# Tuning a minibinder against a DUF721 protein

The target is a DUF721 domain-containing protein from unclassified Candidatus Peregrinibacteria.

Target sequence: MAFDPIQNFFPAAAQNLGFSKTFTSIQICHGFQKILPKMISTPESILNISAKSYSEKTLTLAVSSPLWAQEVTMRKEGIIRQMNADFGDEVIKKLKIELT

Starting minibinder: HLSPEERAKVEQKVSKAIEESIEKIEAADLNKIEEIDSATVDLNYLYDVQEQVDVPEKEELLSRIENKIDELEEKRAQ

Predicted structure:
């Protein structure tokens, strides 16, 4: 049985706080970290790809190497599609990838 | 726009949800890397959310989150 204690954490209470830019960024970045292992099945992905920031419908990802940049690039449209589906709105228009 | 009273009630509900999520993670028997990593992602999220609210139990929530993250990092290394 998969452990997922926070899957429905986004309650009505969060809506009352939740349209500040900071709270929205927290929700989007967390959403990415949750779908990452589903989009890239290699277990090391979570150590090498992270959500850095979100602003103006652009999610910025930090990657540790060109290999991981290529992995994300290959799945870019799928990631955007899955994120927007999970949030029920076009929250992401663009993924930006930064090497660290 | 929320009044101070309305904001306080929302913050209390968010704080309670954070605490309940922490309790579920603390009670779970997490042995697989996938489970540990998923819980760690959730704990980092709870850390970020608790920073956005101003509640009396904030230091307690932060301490529980940080302690569990440390525990999971040690367990992952095994």
């Amino acid at each position: 049985m998969a452990f997922d204690p926070i899957q429905n954490f986004f309650p009505a209470a969060a809506q009352n706080l939740g349209f500040s830019k900071t709270f929205t960024s927290i929700q989007i970045c967390h959403g990415f970290q949750k779908i990452l292992p589903k989009m890239i099945s290699t277990p090391e992905s979570i150590l090498n790809i992270s959500a850095k920031s979100y602003s103006e419908k652009t999610l910025t990802l930090a990657v540790s190497s060109p290999l991981w940049a290529q992995e994300v690039t290959m799945r870019k449209e799928g990631i955007i599609r899955q994120m927007n589906a999970d949030f029920g709105d076009e929250v992401i228009k663009k993924l930006k990838i930064e090497l660290t | 726009h929320l009044s101070p009273e309305e904001r306080a009630k929302v913050e209390q509900k968010v704080s309670k949800a954070i605490e309940e999520s922490i309790e579920k993670i603390e009670a779970a028997d997490l042995n697989k890397i996938e489970e540990i990593d998923s819980a760690t992602v959730d704990l980092n999220y709870l850390y970020d959310v608790q920073e956005q609210v101003d509640v009396p139990e904030k230091e307690e929530l932060l301490s529980r989150i940080e302690n569990k993250i440390d525990e999971l990092e040690e367990k992952r290394a095994q």

Every structure and binding change here is predicted by a computational model, not measured.

## The middle of helix 2

What happens when the binder takes A28V, D42S and V49D together? Its Ala28 touches target Phe3, and its Val49 touches target Phe23. Binder Asp42 lies by the target's Asp4 and Ile6, hydrogen-bonds to its His30 and forms a salt bridge with its Lys34.

The variant scores far below the starting design, which remains the incumbent, or best so far. The model cannot place it reliably. Losing a salt bridge and putting a charge against an aromatic ring are both plausible causes.

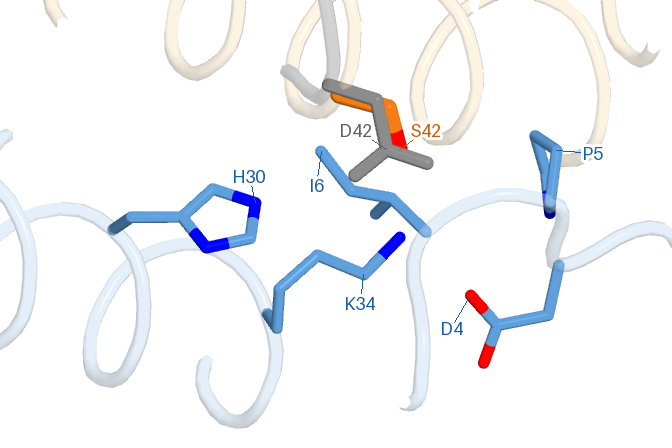
D42S overlaid on the earlier pose, with the old side chain gray, the new one orange and target residues, including His30 and Lys34, blue. Dashes in these pictures mark polar contacts in a single prediction; the text goes by what most predictions agree on, which may be fewer bonds.

How do K13R, I18V and V49A fare? In the binder, Lys13 has no steady partner, Ile18 grazes target Phe9, and Val49 rests against target Phe23.

This trio is predicted to bind more weakly. The new Arg13 reaches target Phe9, Val18 brushes target Ile6, and Ala49 meets target Phe10 instead of Phe23. Smaller side chains may fill this hydrophobic patch less well, though no substitution is tested alone.

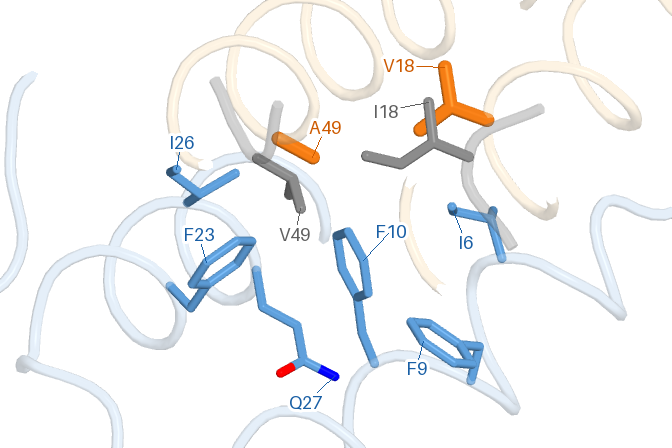
V49A and I18V with target Ile6, Phe9, Phe10 and Phe23.

What about A17L, Y45F and V49I? Binder Ala17 touches target Phe9, and binder Val49 touches target Phe23. Binder Tyr45 lies against the target's Ile6, Ile26, Gln27 and His30, hydrogen-bonding to that glutamine.

The result scores below the incumbent. Leu17 keeps target Phe9, Phe45 adds target Phe9 and Phe10 but loses the hydrogen bond, and Ile49 adds target Phe9 and Ile26. Elsewhere, contacts with target Leu17 and Ile46 drop away, so extra bulk in the middle may disturb the edges.

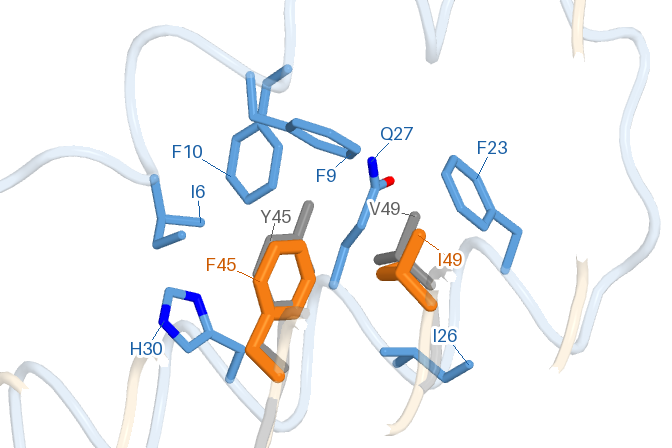
Y45F and V49I among target Phe9, Phe10, Phe23, Ile26 and Gln27.

## Two aspartates on helix 2

What does D37M do alone? Binder Asp37 sits against target Ile46.

Predicted binding is far weaker, and no dependable pose emerges. Methionine looks like a natural partner for isoleucine, so the contacts do not explain this.

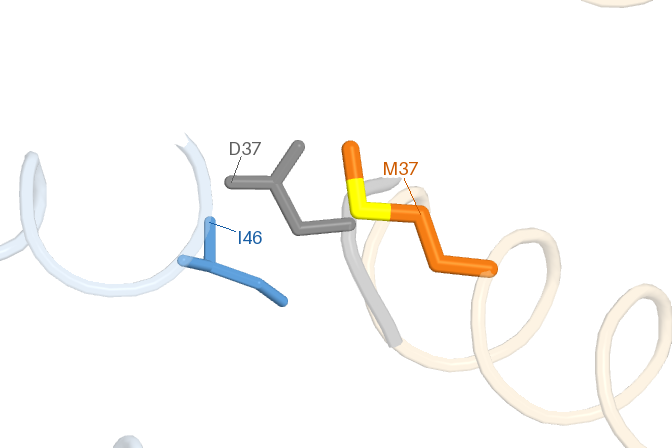
D37M beside target Ile46, overlaid on the earlier pose.

And D48N? Binder Asp48 rests against target Ile26.

This variant is predicted to bind more tightly and becomes the incumbent. Asn48 touches the same target residue. A likely reason for the gain is that a neutral amide sheds its water more easily than a charged carboxylate beside a hydrophobic side chain.

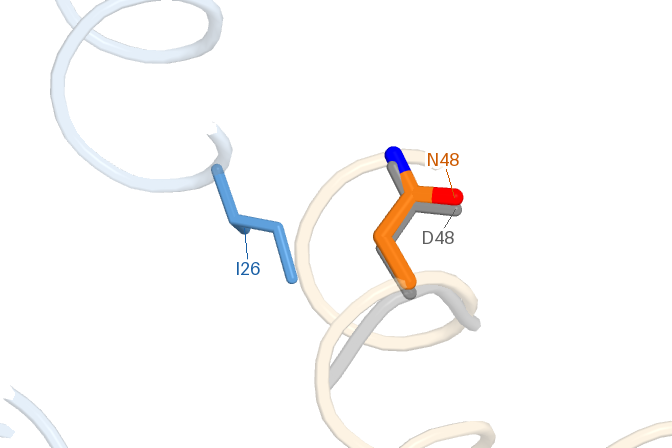
D48N beside target Ile26.

## Binder Tyr45 and the rim

With Asn48 carried forward, what do I33M, Y45H and V53M bring? Binder Ile33 and Val53 skim target Pro43 and Leu17, respectively. Binder Tyr45 has its earlier partners plus target Phe10.

The design falls far below the incumbent, and its placement is uncertain. The smaller, more polar histidine may suit the hydrophobic site poorly, although either methionine could contribute.

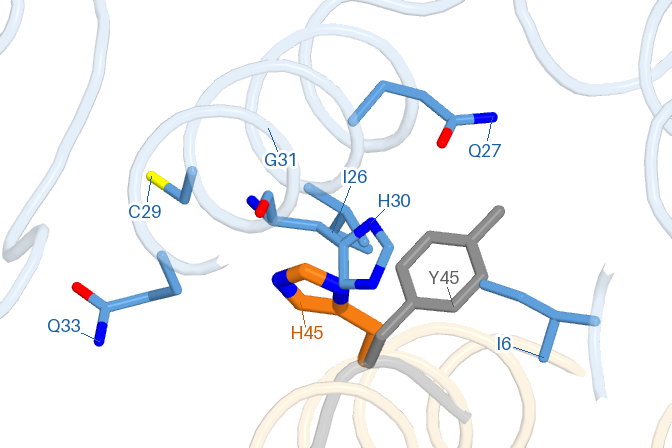
Y45H overlaid on the earlier pose near target Ile6, Ile26, Gln27 and His30.

Where do K24R, I33A and R76S lead? Binder Lys24 touches target Pro5, and binder Ile33 grazes target Pro43. Binder Arg76 hydrogen-bonds to the backbone of that Pro43 and leans on target Leu47.

They lead to much weaker predicted binding. Arg24 keeps its neighbor, but Ala33 and Ser76 hold no steady contacts. Binder Val41 loses target Ile46, while binder Val14 gains target Phe10. The shortened side chains probably loosen this rim.

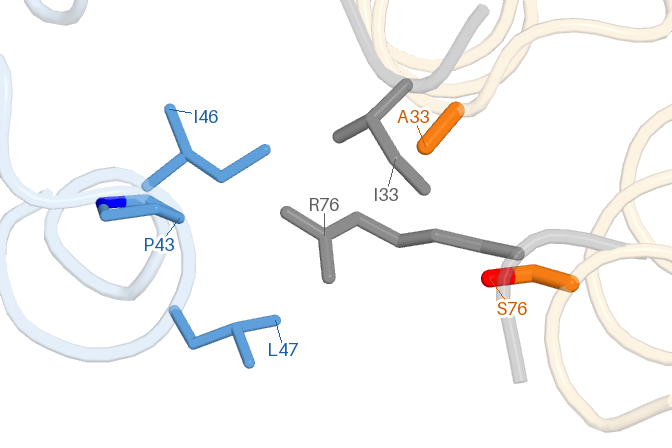
R76S and I33A with target Pro43, Ile46 and Leu47.

How does Y45F do alongside K24Q and I33V? Again, binder Lys24 meets target Pro5, Ile33 skims target Pro43, and Tyr45 hydrogen-bonds to target Gln27 amid its ring contacts.

The combination scores below the incumbent. Gln24 stays by target Pro5, Val33 has no steady partner, and Phe45 gains target Phe9 while losing the hydrogen bond. Both Y45F rounds also separate binder Val41 from target Ile46. The hydroxyl may help seat the helix, but neither round isolates it.

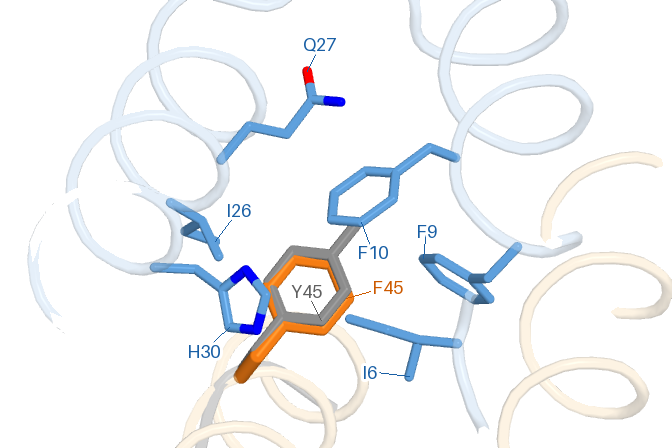
Y45F with target Phe9, Phe10, Gln27 and His30.

## Helix 1 and its neighbors on helix 2

What follows from V10S, I25V and V41S? Binder Val10 touches target Asn16 and Leu17, Ile25 touches target Pro5, and Val41 meets target Gln33, Lys34 and Ile46.

The variant is predicted to bind far more weakly, with no trustworthy pose. All three substitutions remove nonpolar surface from contact positions, which is the likely cost.

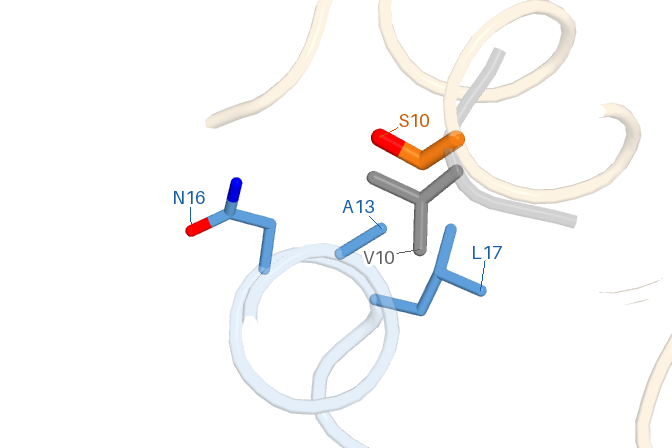
V10S with target Ala13, Asn16 and Leu17.

What does I18W change? In this incumbent, binder Ile18 makes no lasting contact with the target.

The design scores far below the incumbent. Trp18 reaches target Phe10, while binder Gln52 loses target Thr22. The large ring may nudge the helices out of position, so an added contact need not be a gain.

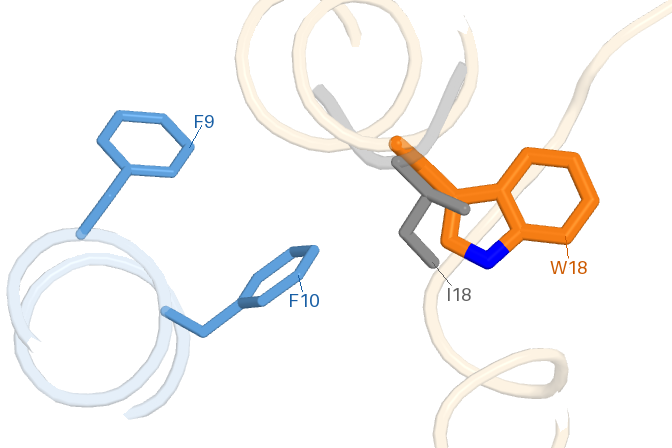
I18W near target Phe9 and Phe10.

How about V10I, V41I and E66R? Binder Val10 lies against target Asn16 and Leu17, and binder Val41 against target Gln33, Lys34 and Ile46. Glu66, on the binder's third helix, has no steady target partner.

This design scores above the incumbent and replaces it. Ile10 adds target Ala13, Ile41 keeps target Gln33 and Lys34 but not Ile46, and Arg66 remains unengaged. Binder Val14 and Val49 gain target Phe10, and target Phe23 swaps binder Gln52 for Tyr45. Slightly larger hydrophobic side chains may improve the fit, but their effect cannot be separated from the charge reversal.

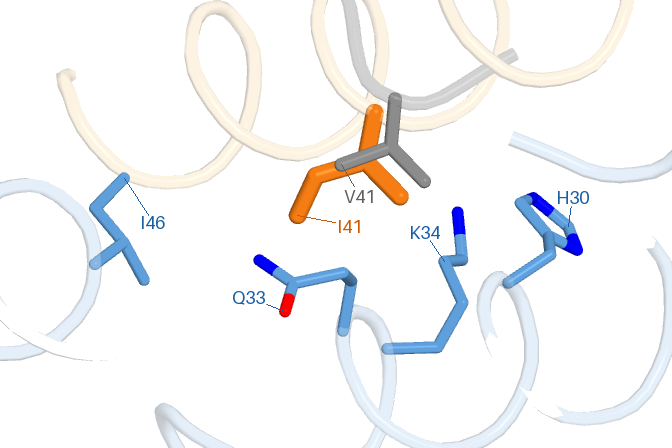
V41I with target His30, Gln33, Lys34 and Ile46.

On this new background, what do V14I, A17M and D37Y do? Binder Val14 and Ala17 both meet target Phe9 and Phe10, while binder Asp37 only brushes target Ile46.

Modelled binding becomes much weaker, and the binder has no clear position. Crowding at the phenylalanines is possible, but replacing Asp37 has already proved costly alone.

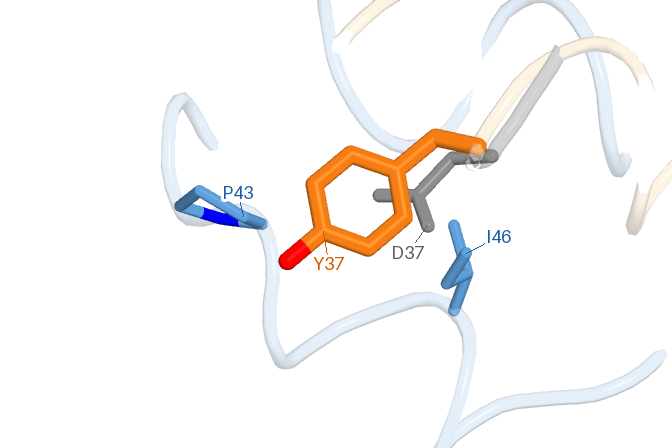
D37Y near target Pro43 and Ile46.

What is the effect of I25K? Binder Ile25 now touches target Met1.

The variant lands far below the incumbent and cannot be placed with confidence. Lysine presumably brings a charge where nonpolar packing is preferred, whether against the target or within the binder.

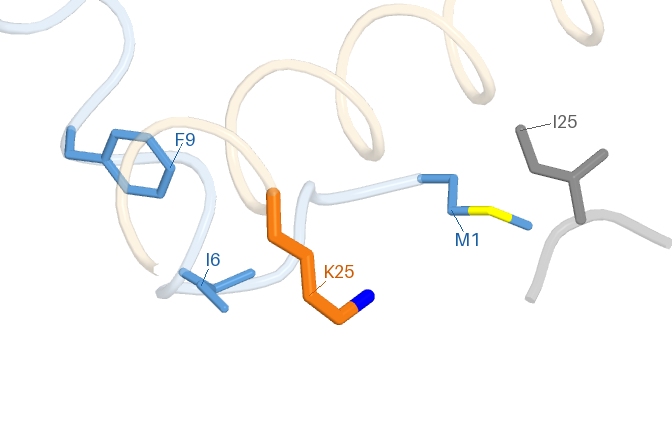
I25K overlaid on the earlier pose near target Met1, Ile6 and Phe9.

And K13Y? Binder Lys13 now lies along target Phe9.

This substitution is predicted to weaken binding sharply. Tyr13 still touches that ring, but other contacts rearrange. Target Ile6 gains binder Tyr45 and Leu46, target Phe10 loses binder Ala17, and target Phe23 trades binder Tyr45 for Gln52. The rigid ring may force a poorer fit than flexible lysine allows.

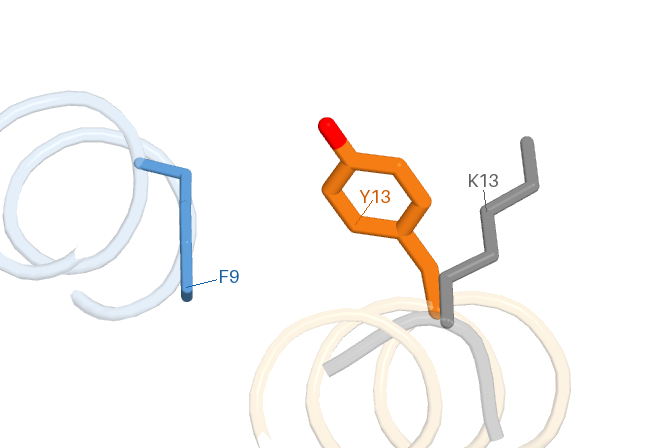
K13Y beside target Phe9.

## Around target His30, Lys34 and the phenylalanines

What comes of L2A, S38A and D42P? Binder Leu2 touches target Asn16, and binder Ser38 hydrogen-bonds to target Lys34. Binder Asp42 pairs with that lysine, hydrogen-bonds to target His30 and touches target Phe3.

The design scores far below the incumbent, without a reliable pose. The new side chains cannot make those polar bonds, and proline may also distort helix 2.

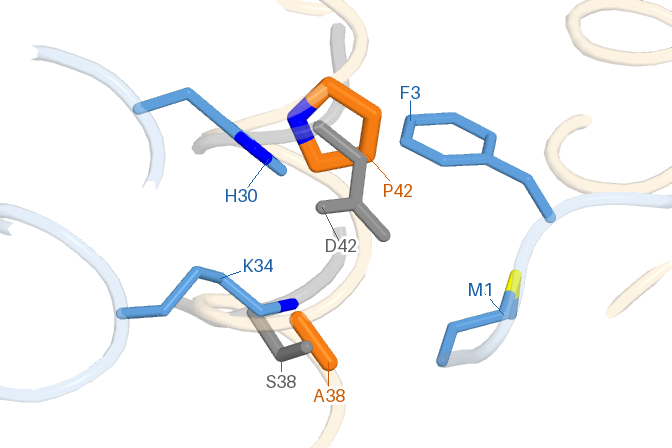
D42P and S38A overlaid on the earlier pose near target Phe3, His30 and Lys34.

How does Y45T fare alone? Binder Tyr45 now contacts the target's Phe3, Phe10, Phe23, Ile26 and His30.

It is predicted to bind far more weakly. Thr45 touches target Ile6, Phe10 and His30, hydrogen-bonding to the last, but loses the other partners. Binder Ser38 gains a backbone hydrogen bond with target Lys34, and binder Val49 reaches target Ile26. These additions apparently cannot replace the broad aromatic ring.

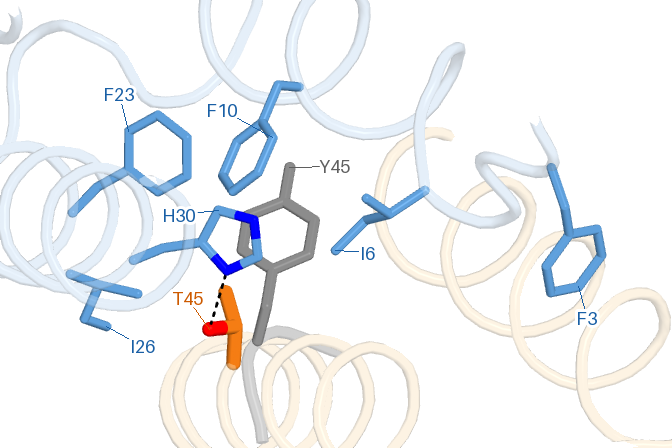
Y45T among target Phe3, Phe10, Phe23, Ile26 and His30.

What happens with E11Y, A17W and S38Y? Binder Glu11 touches target Leu17, Ala17 meets target Phe9 and Phe10, and Ser38 hydrogen-bonds to target Lys34.

The variant scores far below the incumbent, and its pose shifts. Tyr11 finds no steady partner, Trp17 meets target Ile6 and Phe9, and Tyr38 touches target Lys34 and Pro37 without the hydrogen bond. Binder Tyr45 regains target Gln27 but loses Phe23, and binder Arg7 loses its bond to the target's Leu17 backbone. The added rings are probably too bulky for the earlier fit.

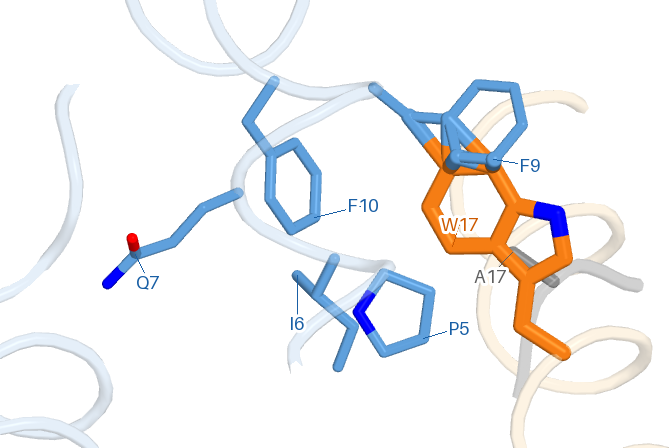
A17W with target Ile6, Phe9 and Phe10.

## The whole interface

The best design carries V10I, V41I, D48N and E66R, and is predicted to bind far more tightly than the start, with a confidently modelled interface.

Final sequence: HLSPEERAKIEQKVSKAIEESIEKIEAADLNKIEEIDSATIDLNYLYNVQEQVDVPEKEELLSRIRNKIDELEEKRAQ

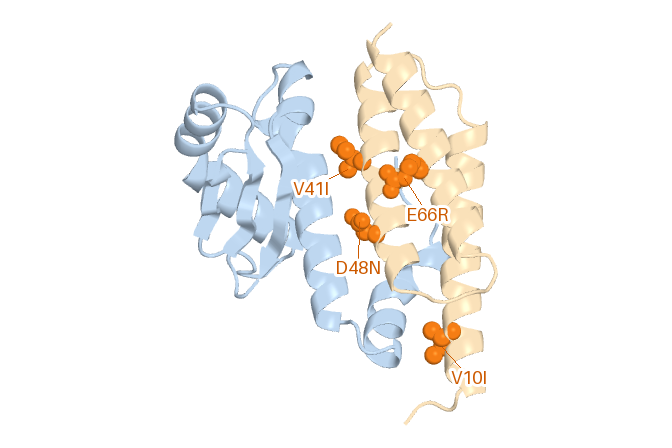
The final complex, with the target pale blue, the binder pale orange and side chains that differ from the start as orange spheres.

The predictions favor a closely fitted hydrophobic face over the target's Phe3, Phe9, Phe10 and Phe23. Binder Tyr45 is central, supported by Val49, Val14 and a small Ala17. They also favor aliphatic side chains at binder positions 18 and 25, and neutral Asn48 against target Ile26. Isoleucines at binder positions 10 and 41 are favored as a package with Arg66.

Around that face, the best model keeps several polar anchors: binder Asp42 to target His30 and Lys34, binder Ser38 to the same lysine, and binder Arg7 and Arg76 to the target's backbone. None is tested alone, whereas single substitutions support keeping binder Asp37 and Lys13.

The predictions argue against large rings at binder positions 13 and 18, a positive charge at 25 and a small side chain at 45. Combined substitutions suggest, less firmly, avoiding bulk at 17, charge at 49 and proline within helix 2.